# Reading a nanobody's interface with a DUF2911 domain-containing protein

The nanobody covers a surface of short strand segments and neighbouring loops on its target, a DUF2911 domain-containing protein. Prolines, a tryptophan and aliphatic side chains lie there among polar and charged groups.

Target sequence: MHLRSLALAACCTLLTTATTLQINAQSGGVQTDSAQPSSKPVASPPATAEVSLNGKQLTIKYNSPRLKGRTIGTTIVPYGQVWRTGANPATTFITATNLKIGTLDVPAGTYTLYTLPSASQWLLIVNKQTGQWGTDYSQAKDLGRTPMTSKTLPASQENMSISFDHTKGATTELHVKWATTDEYVTVKAE

Starting nanobody: QVQLVESGGALVQPGGSLRLSCAASGFTFSNSLMRWYRQAPGKEREWVAGIIIQLDLISYEDSVKGRFTISRDDARNTVYLQMNSLKPEDTAVYYCAARFYSDEPFDPGIEYWGQGTQVTVSS

Modelled complex:
């Protein structure tokens, strides 16, 4: 019965996961039913998208809103208005390397991502503001804008997501998905 | 009831240091954007630093980068502003501000403000 070297690692992992579960699931301990309004799920939970291109990290940190029976382009995410592409604080994009995003050259650094939703062609907006509330958009701080490509998802997605898909070598796709909307742009490390 | 209480403002000499505190109550601290602003006499209030608590994302205004550090203590629902290498130009009332999360992704939210704490940098 000496196959327990993984069990020792699991015990350390269990202590680590019990510590993190203690915060979150046993933070089920923070989330009790009667006196703890914070026990309710966060309506727009935090989310992170990450990818490594040529050993250099790209990170997007955002809050992921729920659809709640609303319709993209009309009752939520109205077409023709700049959207924070998330919820609450601004969607932050961090790149450790210079990128080509669609038609736009993006130096290494930290940016805010916005989109301009449209019935025809969405634009991705890379903005030089950081640390603001998502509705505090300033066009004067745009680094630039680039067209996105539309796809239709086969099933409606309740939670908005940002992801890096189809990564190959120094190239990936940045996808914004919500409901049946999938808007993406090619990202290449330079 | 939302409350933001700043403390730690003082008179210091140029090159000195101060640590400001902002104790927060009345909202879920982890679901907030906490910011420091300052207002010099006769000037508009300007943003200094901010932290998105849940994401641990920190940003600074250019003129304070490398001199000021924002941090937090989640157990005390408190954010700090450590100010080093202070200059006369840093003289201002410093305000803590908060926006906390809403269920509506297009809701601009309400920004809540503390009373401010005076920082004076004088030779």
């Amino acid at each position: 019965m000496h196959l327990r070297s993984l069990a020792l690692a699991a015990c350390c992992t269990l202590l680590t996961t019990a510590t993190t579960l203690q915060i979150n699931a046993q933070s089920g301990g923070v989330q009790t039913d009667s006196a703890q309004p914070s026990s309710k799920p966060v309506a727009s939970p935090p989310a992170t998208a990450e990818v490594s291109l040529n050993g250099k990290q790209l990170t997007i940190k955002y809050n992921s809103p729920r659809l709640k029976g609303r319709t993209i382009g009309t009752t939520i995410v109205p077409y023709g208005q700049v959207w924070r592409t998330g919820a609450n604080p601004a969607t932050t994009f961090i790149t450790a390397t210079n990128l080509k995003i669609g038609t736009l050259d993006v130096p290494a650094g930290t940016y805010t991502l916005y989109t301009l939703p449209s019935a025809s062609q969405w634009l991705l907006i890379v903005n030089k503001q950081t640390g603001q509330w998502g509705t505090d958009y300033s066009q004067a701080k745009d680094l630039g804008r680039t067209p996105m490509t539309s796809k239709t998802l086969p099933a409606s997605q309740e939670n908005m997501s940002i992801s890096f898909d189809h990564t190959k070598g120094a190239t990936t796709e940045l996808h914004v998905k919500w409901a049946t909307t999938d808007e993406y742009v090619t990202v290449k490390a330079e | 009831q939302v409350q933001l209480v700043e403390s730690g403002g003082a008179l210091v000499q140029p090159g000195g240091s101060l640590r400001l505190s902002c104790a927060a109550s009345g909202f879920t601290f982890s679901n907030s954007l906490m910011r420091w602003y300052r207002q010099a006499p006769g000037k508009e209030r300007e943003w200094v630093a901010g932290i998105i608590i849940q994401l641990d994302l920190i940003s600074y205004e250019d003129s304070v980068k490398g001199r000021f550090t924002i941090s937090r203590d989640d157990a005390r629902n408190t954010v700090y502003l450590q100010m080093n290498s202070l200059k006369p130009e840093d003289t201002a009332v410093y305000y803590c501000a908060a926006r906390f999360y809403s269920d509506e992704p297009f809701d601009p939210g309400i920004e809540y403000w503390g009373q401010g704490t005076q920082v004076t940098v004088s030779s």

All structures and binding outcomes here come from computation, not experiment. Numbering runs sequentially along each chain rather than by an antibody scheme. Each design is compared with its parent, the best design so far, and substitutions carry forward only where stated.

## L57->N

Is binding lost with L57->N in CDR2?

Result: Yes, predicted binding declines. Leucine rests against target K61 and T92, whereas the asparagine design cannot be placed reliably. A polar amide probably suits their hydrocarbon portions poorly.

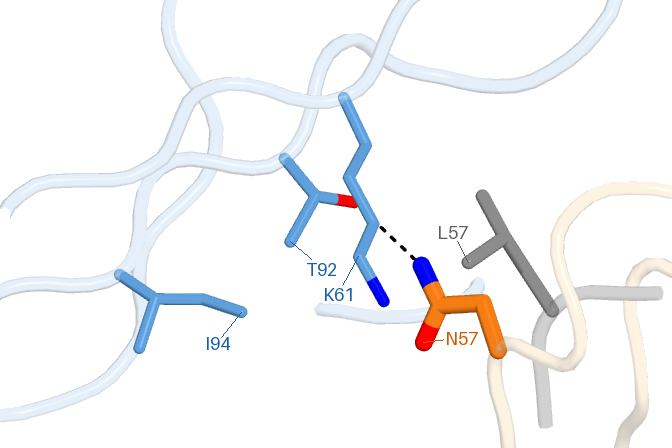
L57->N is shown with the old side chain gray, the new one orange, and target K61, T92 and I94 blue. Throughout, dashed lines are the polar contacts of just the one model drawn; only those that persist from model to model count as bonds in the text.

## Y101->K

Which tag fits Y101->K in CDR3: better, worse or tie?

Result: Worse, by prediction. Tyrosine lies against target N88, P89 and W133. Lysine yields no dependable model of the complex, perhaps because a flexible, charged chain cannot replace a flat ring.

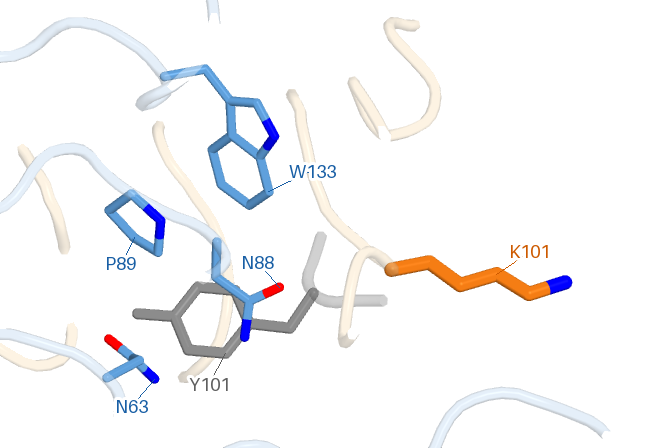
Y101->K appears beside target N63, N88, P89 and W133.

## Q54->D

Which way does Q54->D in CDR2 shift affinity?

Result: Upward; predicted affinity rises sharply. Aspartate keeps glutamine's contact with target P46 and adds a hydrogen bond to target N63, which its short carboxylate seems well placed to accept. The nanobody shifts, and its R35 loses a salt bridge to target D136. This design becomes the parent.

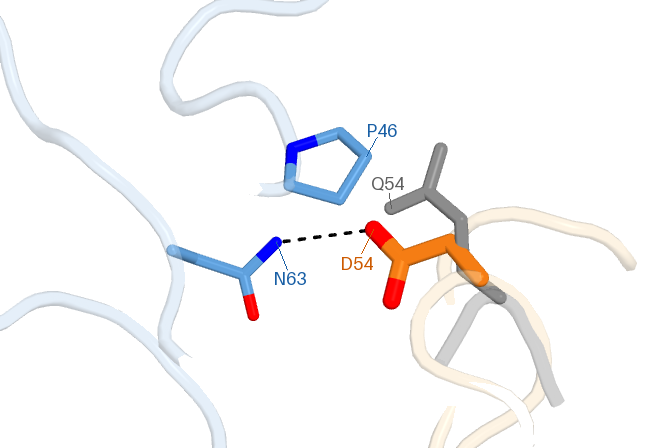
Q54->D appears with target P46 and N63.

## E104->D

Suppose CDR3 receives E104->D. Is that an upgrade?

Result: No, the prediction is more of a wash. Glutamate forms a salt bridge with target R70, while the shorter aspartate finds no lasting partner. The bridge may matter little, or a new contact between binder P105 and target A87 may compensate.

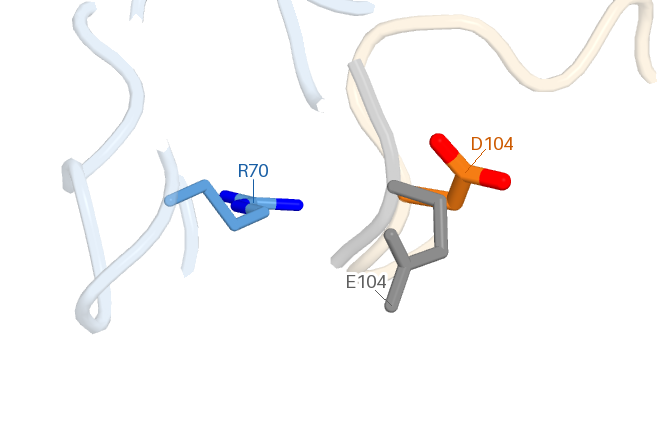
E104->D is drawn with target R70.

## D54->N, L55->Y and Y101->Q

Is binding lost with D54->N and L55->Y in CDR2, plus Y101->Q in CDR3?

Result: Yes, modelled binding declines steeply. Asparagine loses the hydrogen bond to target N63, and glutamine only grazes target N88 and W133. The new tyrosine reaches target P89 and T92 and adds hydrogen bonds to the target backbone. This design alone cannot apportion the blame.

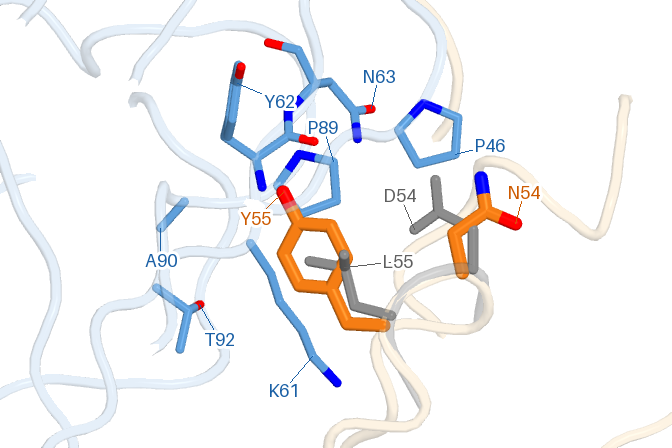
L55->Y and D54->N appear near target P46, K61 and N63, with the parent overlaid on the new pose.

## L33->I

Is L33->I in CDR1 better, worse or a tie?

Result: Worse, as computed. Both side chains touch target W133, but isoleucine trades target Q132 for P89 as the nanobody moves. Branching nearer the backbone may fit less comfortably here.

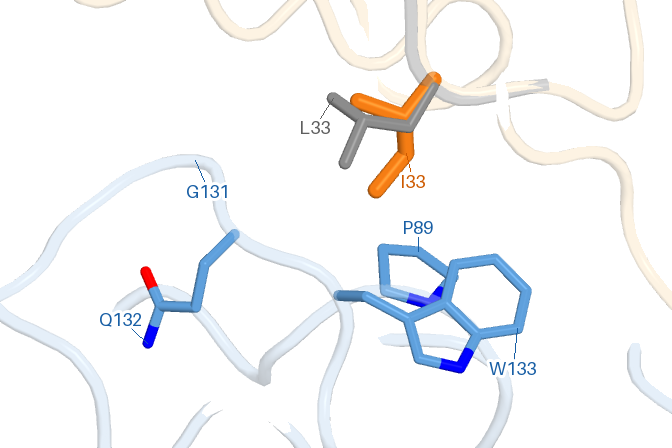
L33->I appears near target P89, Q132 and W133, with the parent overlaid on the new pose.

## L57->M

In which direction does L57->M move affinity?

Result: Downward; affinity is expected to drop. Methionine retains target K61 and T92 and reaches I94, while binder R35 regains its salt bridge. These added contacts do not explain the decline.

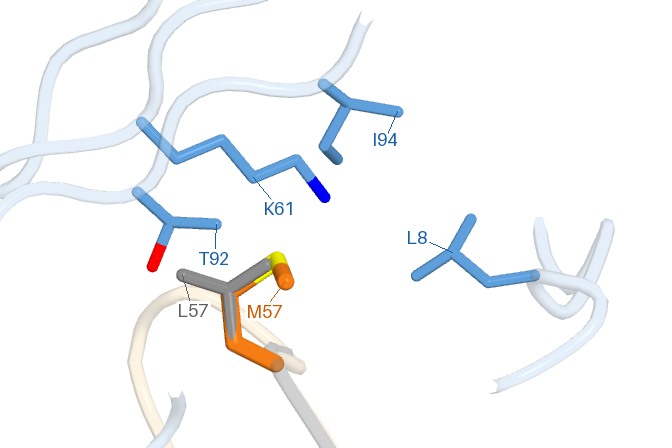
L57->M appears near target K61, T92 and I94, with the parent overlaid on the new pose.

## D54->S

Would swapping in D54->S be an upgrade?

Result: No, a large predicted downgrade. Serine still touches target P46 but loses the hydrogen bond to N63. It probably lacks the reach or charge that suits aspartate to this spot.

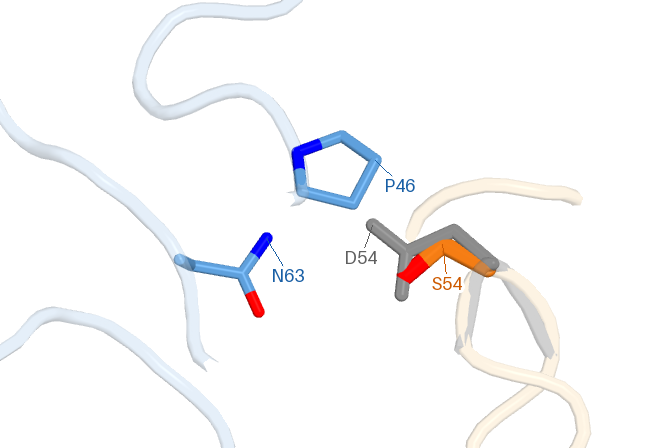
D54->S appears near target P46 and N63, with the parent overlaid on the new pose.

## Y101->Q

Is binding lost with Y101->Q alone?

Result: Yes, computed binding falls heavily. Of tyrosine's target partners, N63, N88, P89 and W133, glutamine keeps only N88. Binder P108 also loses its backbone hydrogen bond to target W133, suggesting that the ring helps seat the rest of CDR3.

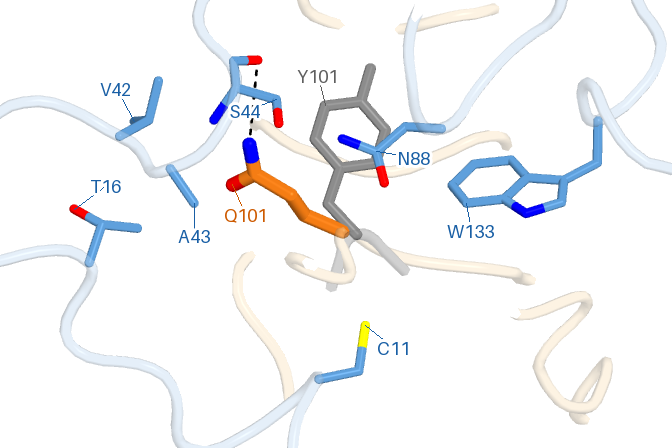
Y101->Q appears near target N88 and W133, with the parent overlaid on the new pose.

## L55->F

Does L55->F rate as better, worse or a tie?

Result: Worse, in the model. Leucine fits against target P46, K61 and Y62; phenylalanine exchanges P46 for P89. Binder D54 loses its hydrogen bond to target N63, so the bulkier ring seems to displace its neighbour.

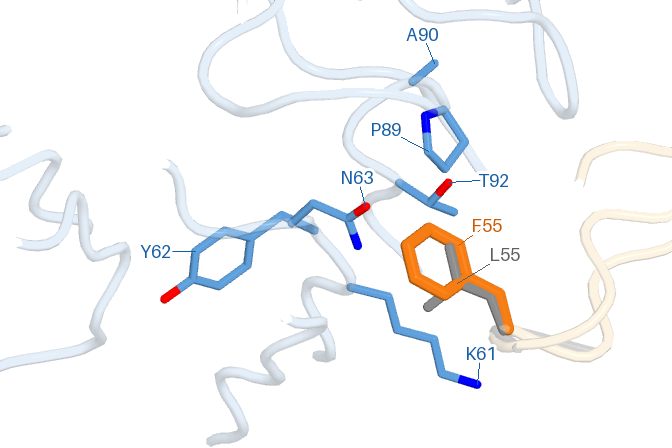
L55->F appears near target K61, Y62 and P89, with the parent overlaid on the new pose.

## Y101->L

Which way does Y101->L shift affinity?

Result: Downward; predicted affinity drops greatly. Tyrosine spans target N63, N88, P89 and W133, but with leucine no trustworthy arrangement emerges. Hydrophobicity alone appears insufficient.

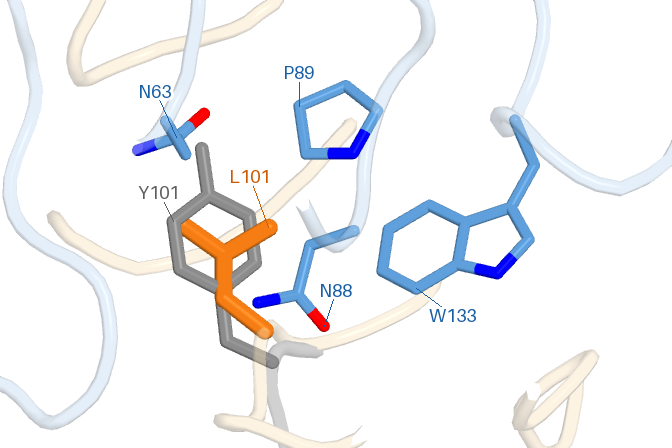
Y101->L is laid onto the parent's pose beside target N63, N88, P89 and W133.

## D54->Q, P105->E and F106->D

Suppose D54->Q joins P105->E and F106->D in CDR3. Is that an upgrade?

Result: No, a severe downgrade is predicted. Glutamine keeps the hydrogen bond to target N63 here. Glutamate forms a salt bridge with target R70 but gives up proline's contact with target I76 and backbone hydrogen bond to R84. Aspartate abandons phenylalanine's target patch of I76, V77, P78 and W83. Charges probably suit that greasy surface poorly, though the substitutions' effects cannot be separated.

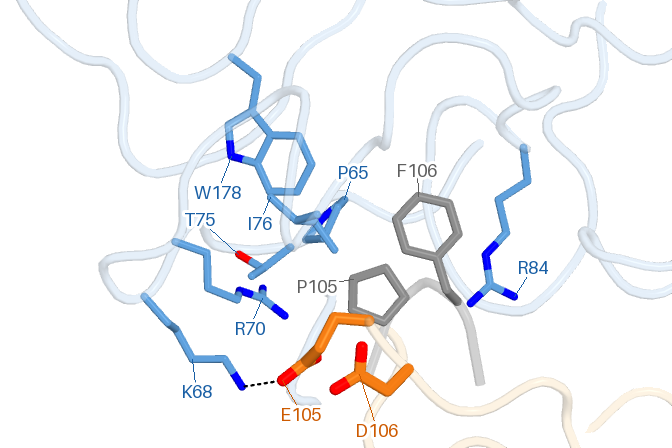
P105->E and F106->D are drawn with target R70, I76 and R84.

## L57->V

Is binding lost with L57->V?

Result: No, a gain is predicted. Valine touches target K61 and T92 just as leucine does, while binder S59 gains a hydrogen bond to target T130. The compact side chain may let CDR2 settle more favorably. This design becomes the parent.

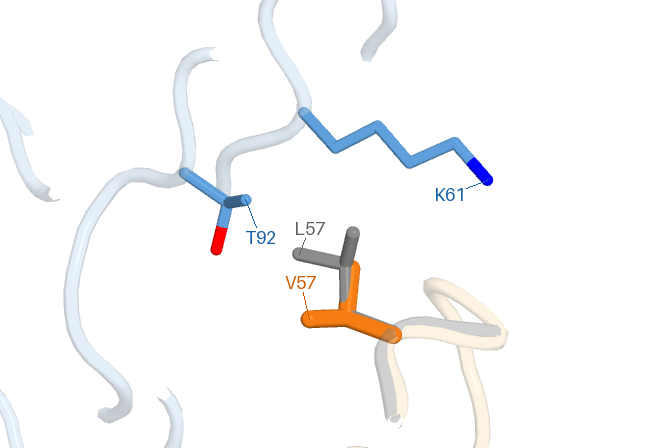
L57->V appears near target K61 and T92, with the parent overlaid on the new pose.

## Y101->L alongside V57

On this parent, is Y101->L better, worse or a tie?

Result: Far worse, by prediction. Leucine keeps target N63, N88 and P89 and adds V42, but misses W133. Tyrosine's aromatic contact with that tryptophan may be hard to replace.

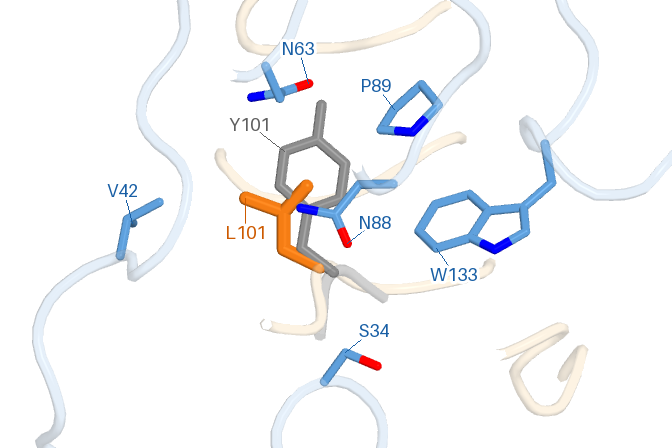
Y101->L appears near target V42, P89 and W133, with the parent overlaid on the new pose.

## R35->A, V57->T and S59->A

Where does affinity go with R35->A in CDR1, plus V57->T and S59->A in CDR2?

Result: Downward; modelled affinity plunges. Threonine only brushes target K61 and T92, and binder A59 lacks serine's hydrogen bonds to target T130 and the G131 backbone. Binder R35 has only glancing contacts to lose. The CDR2 losses are plausible causes, but neither is isolated.

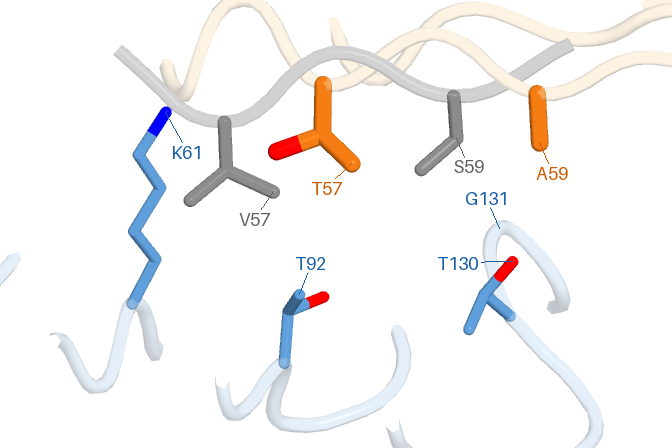
V57->T and S59->A are drawn with target K61, T92, T130 and G131.

## I52->M, F100->P and I110->T

Suppose I52->M in CDR2 comes with F100->P and I110->T in CDR3. Is that an upgrade?

Result: Yes, a predicted upgrade. The longer methionine keeps target P89 and extends to G131. Before and after, binder position 100 only skims target W133, and position 110 has no stable partner. Added packing or altered loop shape may help, but no single substitution earns the credit. All three pass into the new parent.

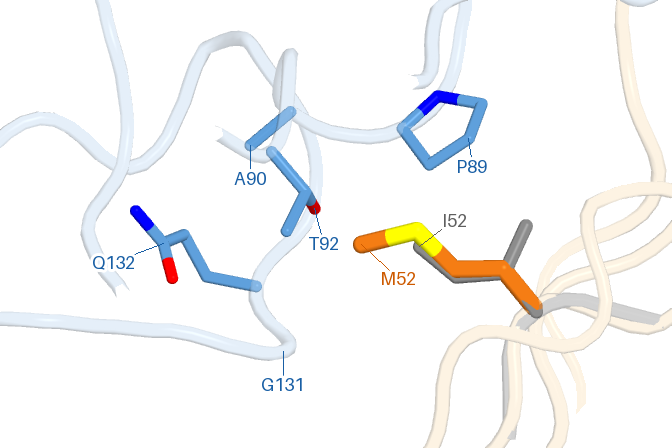
I52->M appears near target P89 and G131, with the parent overlaid on the new pose.

## L55->W

Is binding lost with L55->W?

Result: Yes, predicted binding declines drastically. Like phenylalanine, tryptophan leaves target P46 for P89. Binder D54 loses target P46 and N63, and binder V57 loses target K61, again suggesting that a large ring crowds CDR2 out of place.

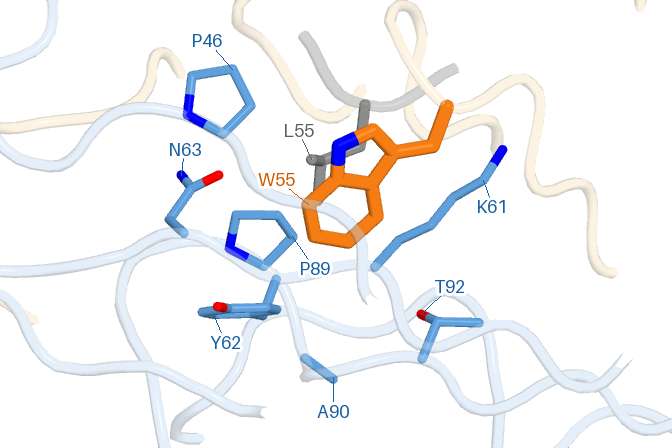
L55->W is drawn with target P46, K61, N63 and P89.

## V57->E

Which tag suits V57->E: better, worse or tie?

Result: Worse, as modelled. Glutamate keeps valine's contacts and adds a salt bridge to target K61, but binder S59 loses its hydrogen bond to the target G131 backbone. That loss, or the cost of partly burying a charge, may outweigh the bridge.

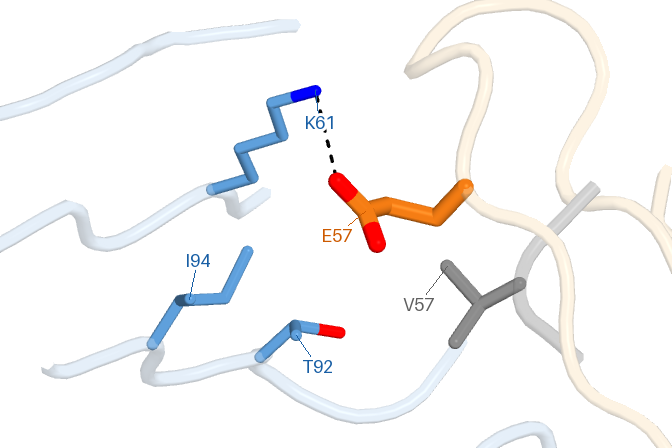
V57->E is drawn with target K61, T92 and I94.

## What this target wants from a binder

The best design carries I52->M, Q54->D, L57->V, F100->P and I110->T. It is predicted to bind far better than the start, with a confidently modelled interface.

Final nanobody: QVQLVESGGALVQPGGSLRLSCAASGFTFSNSLMRWYRQAPGKEREWVAGIMIDLDVISYEDSVKGRFTISRDDARNTVYLQMNSLKPEDTAVYYCAARPYSDEPFDPGTEYWGQGTQVTVSS

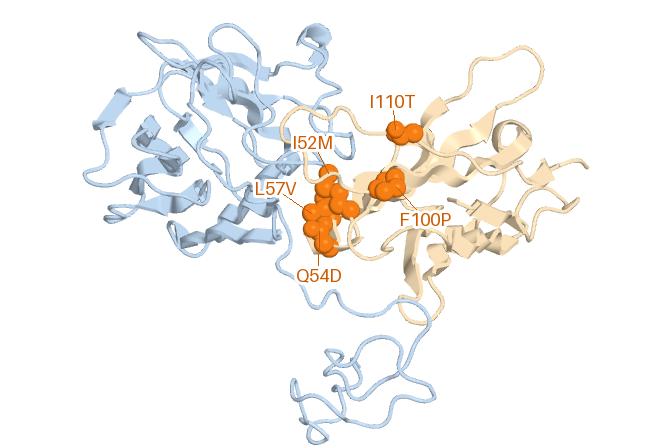
The final complex shows the target in pale blue and the binder in pale orange, with side chains that differ from the start as orange spheres.

Along the target's strands, the predictions favor modestly sized CDR2 side chains: aspartate at 54 to bond with target N63, leucine at 55 against target P46, K61 and Y62, and compact, nonpolar valine at 57 against target K61 and T92. Nearby, binder S59 bonds to target T130 and G131, and binder M52 covers target P89 and G131, though neither position is varied alone.

Among the target's loops, the predictions strongly favor tyrosine at binder position 101, against target N88, P89 and W133, and prefer leucine to isoleucine at binder position 33. Binder P105 and F106 supply nonpolar packing around target I76, while binder R99, never varied, touches target W133 and pairs with D136.

The predictions disfavor aromatic bulk at binder position 55, long or polar side chains at 57, serine or glutamine at 54, and loss of the ring at 101. They also caution against judging by added contacts, since a new salt bridge can accompany weaker modelled binding.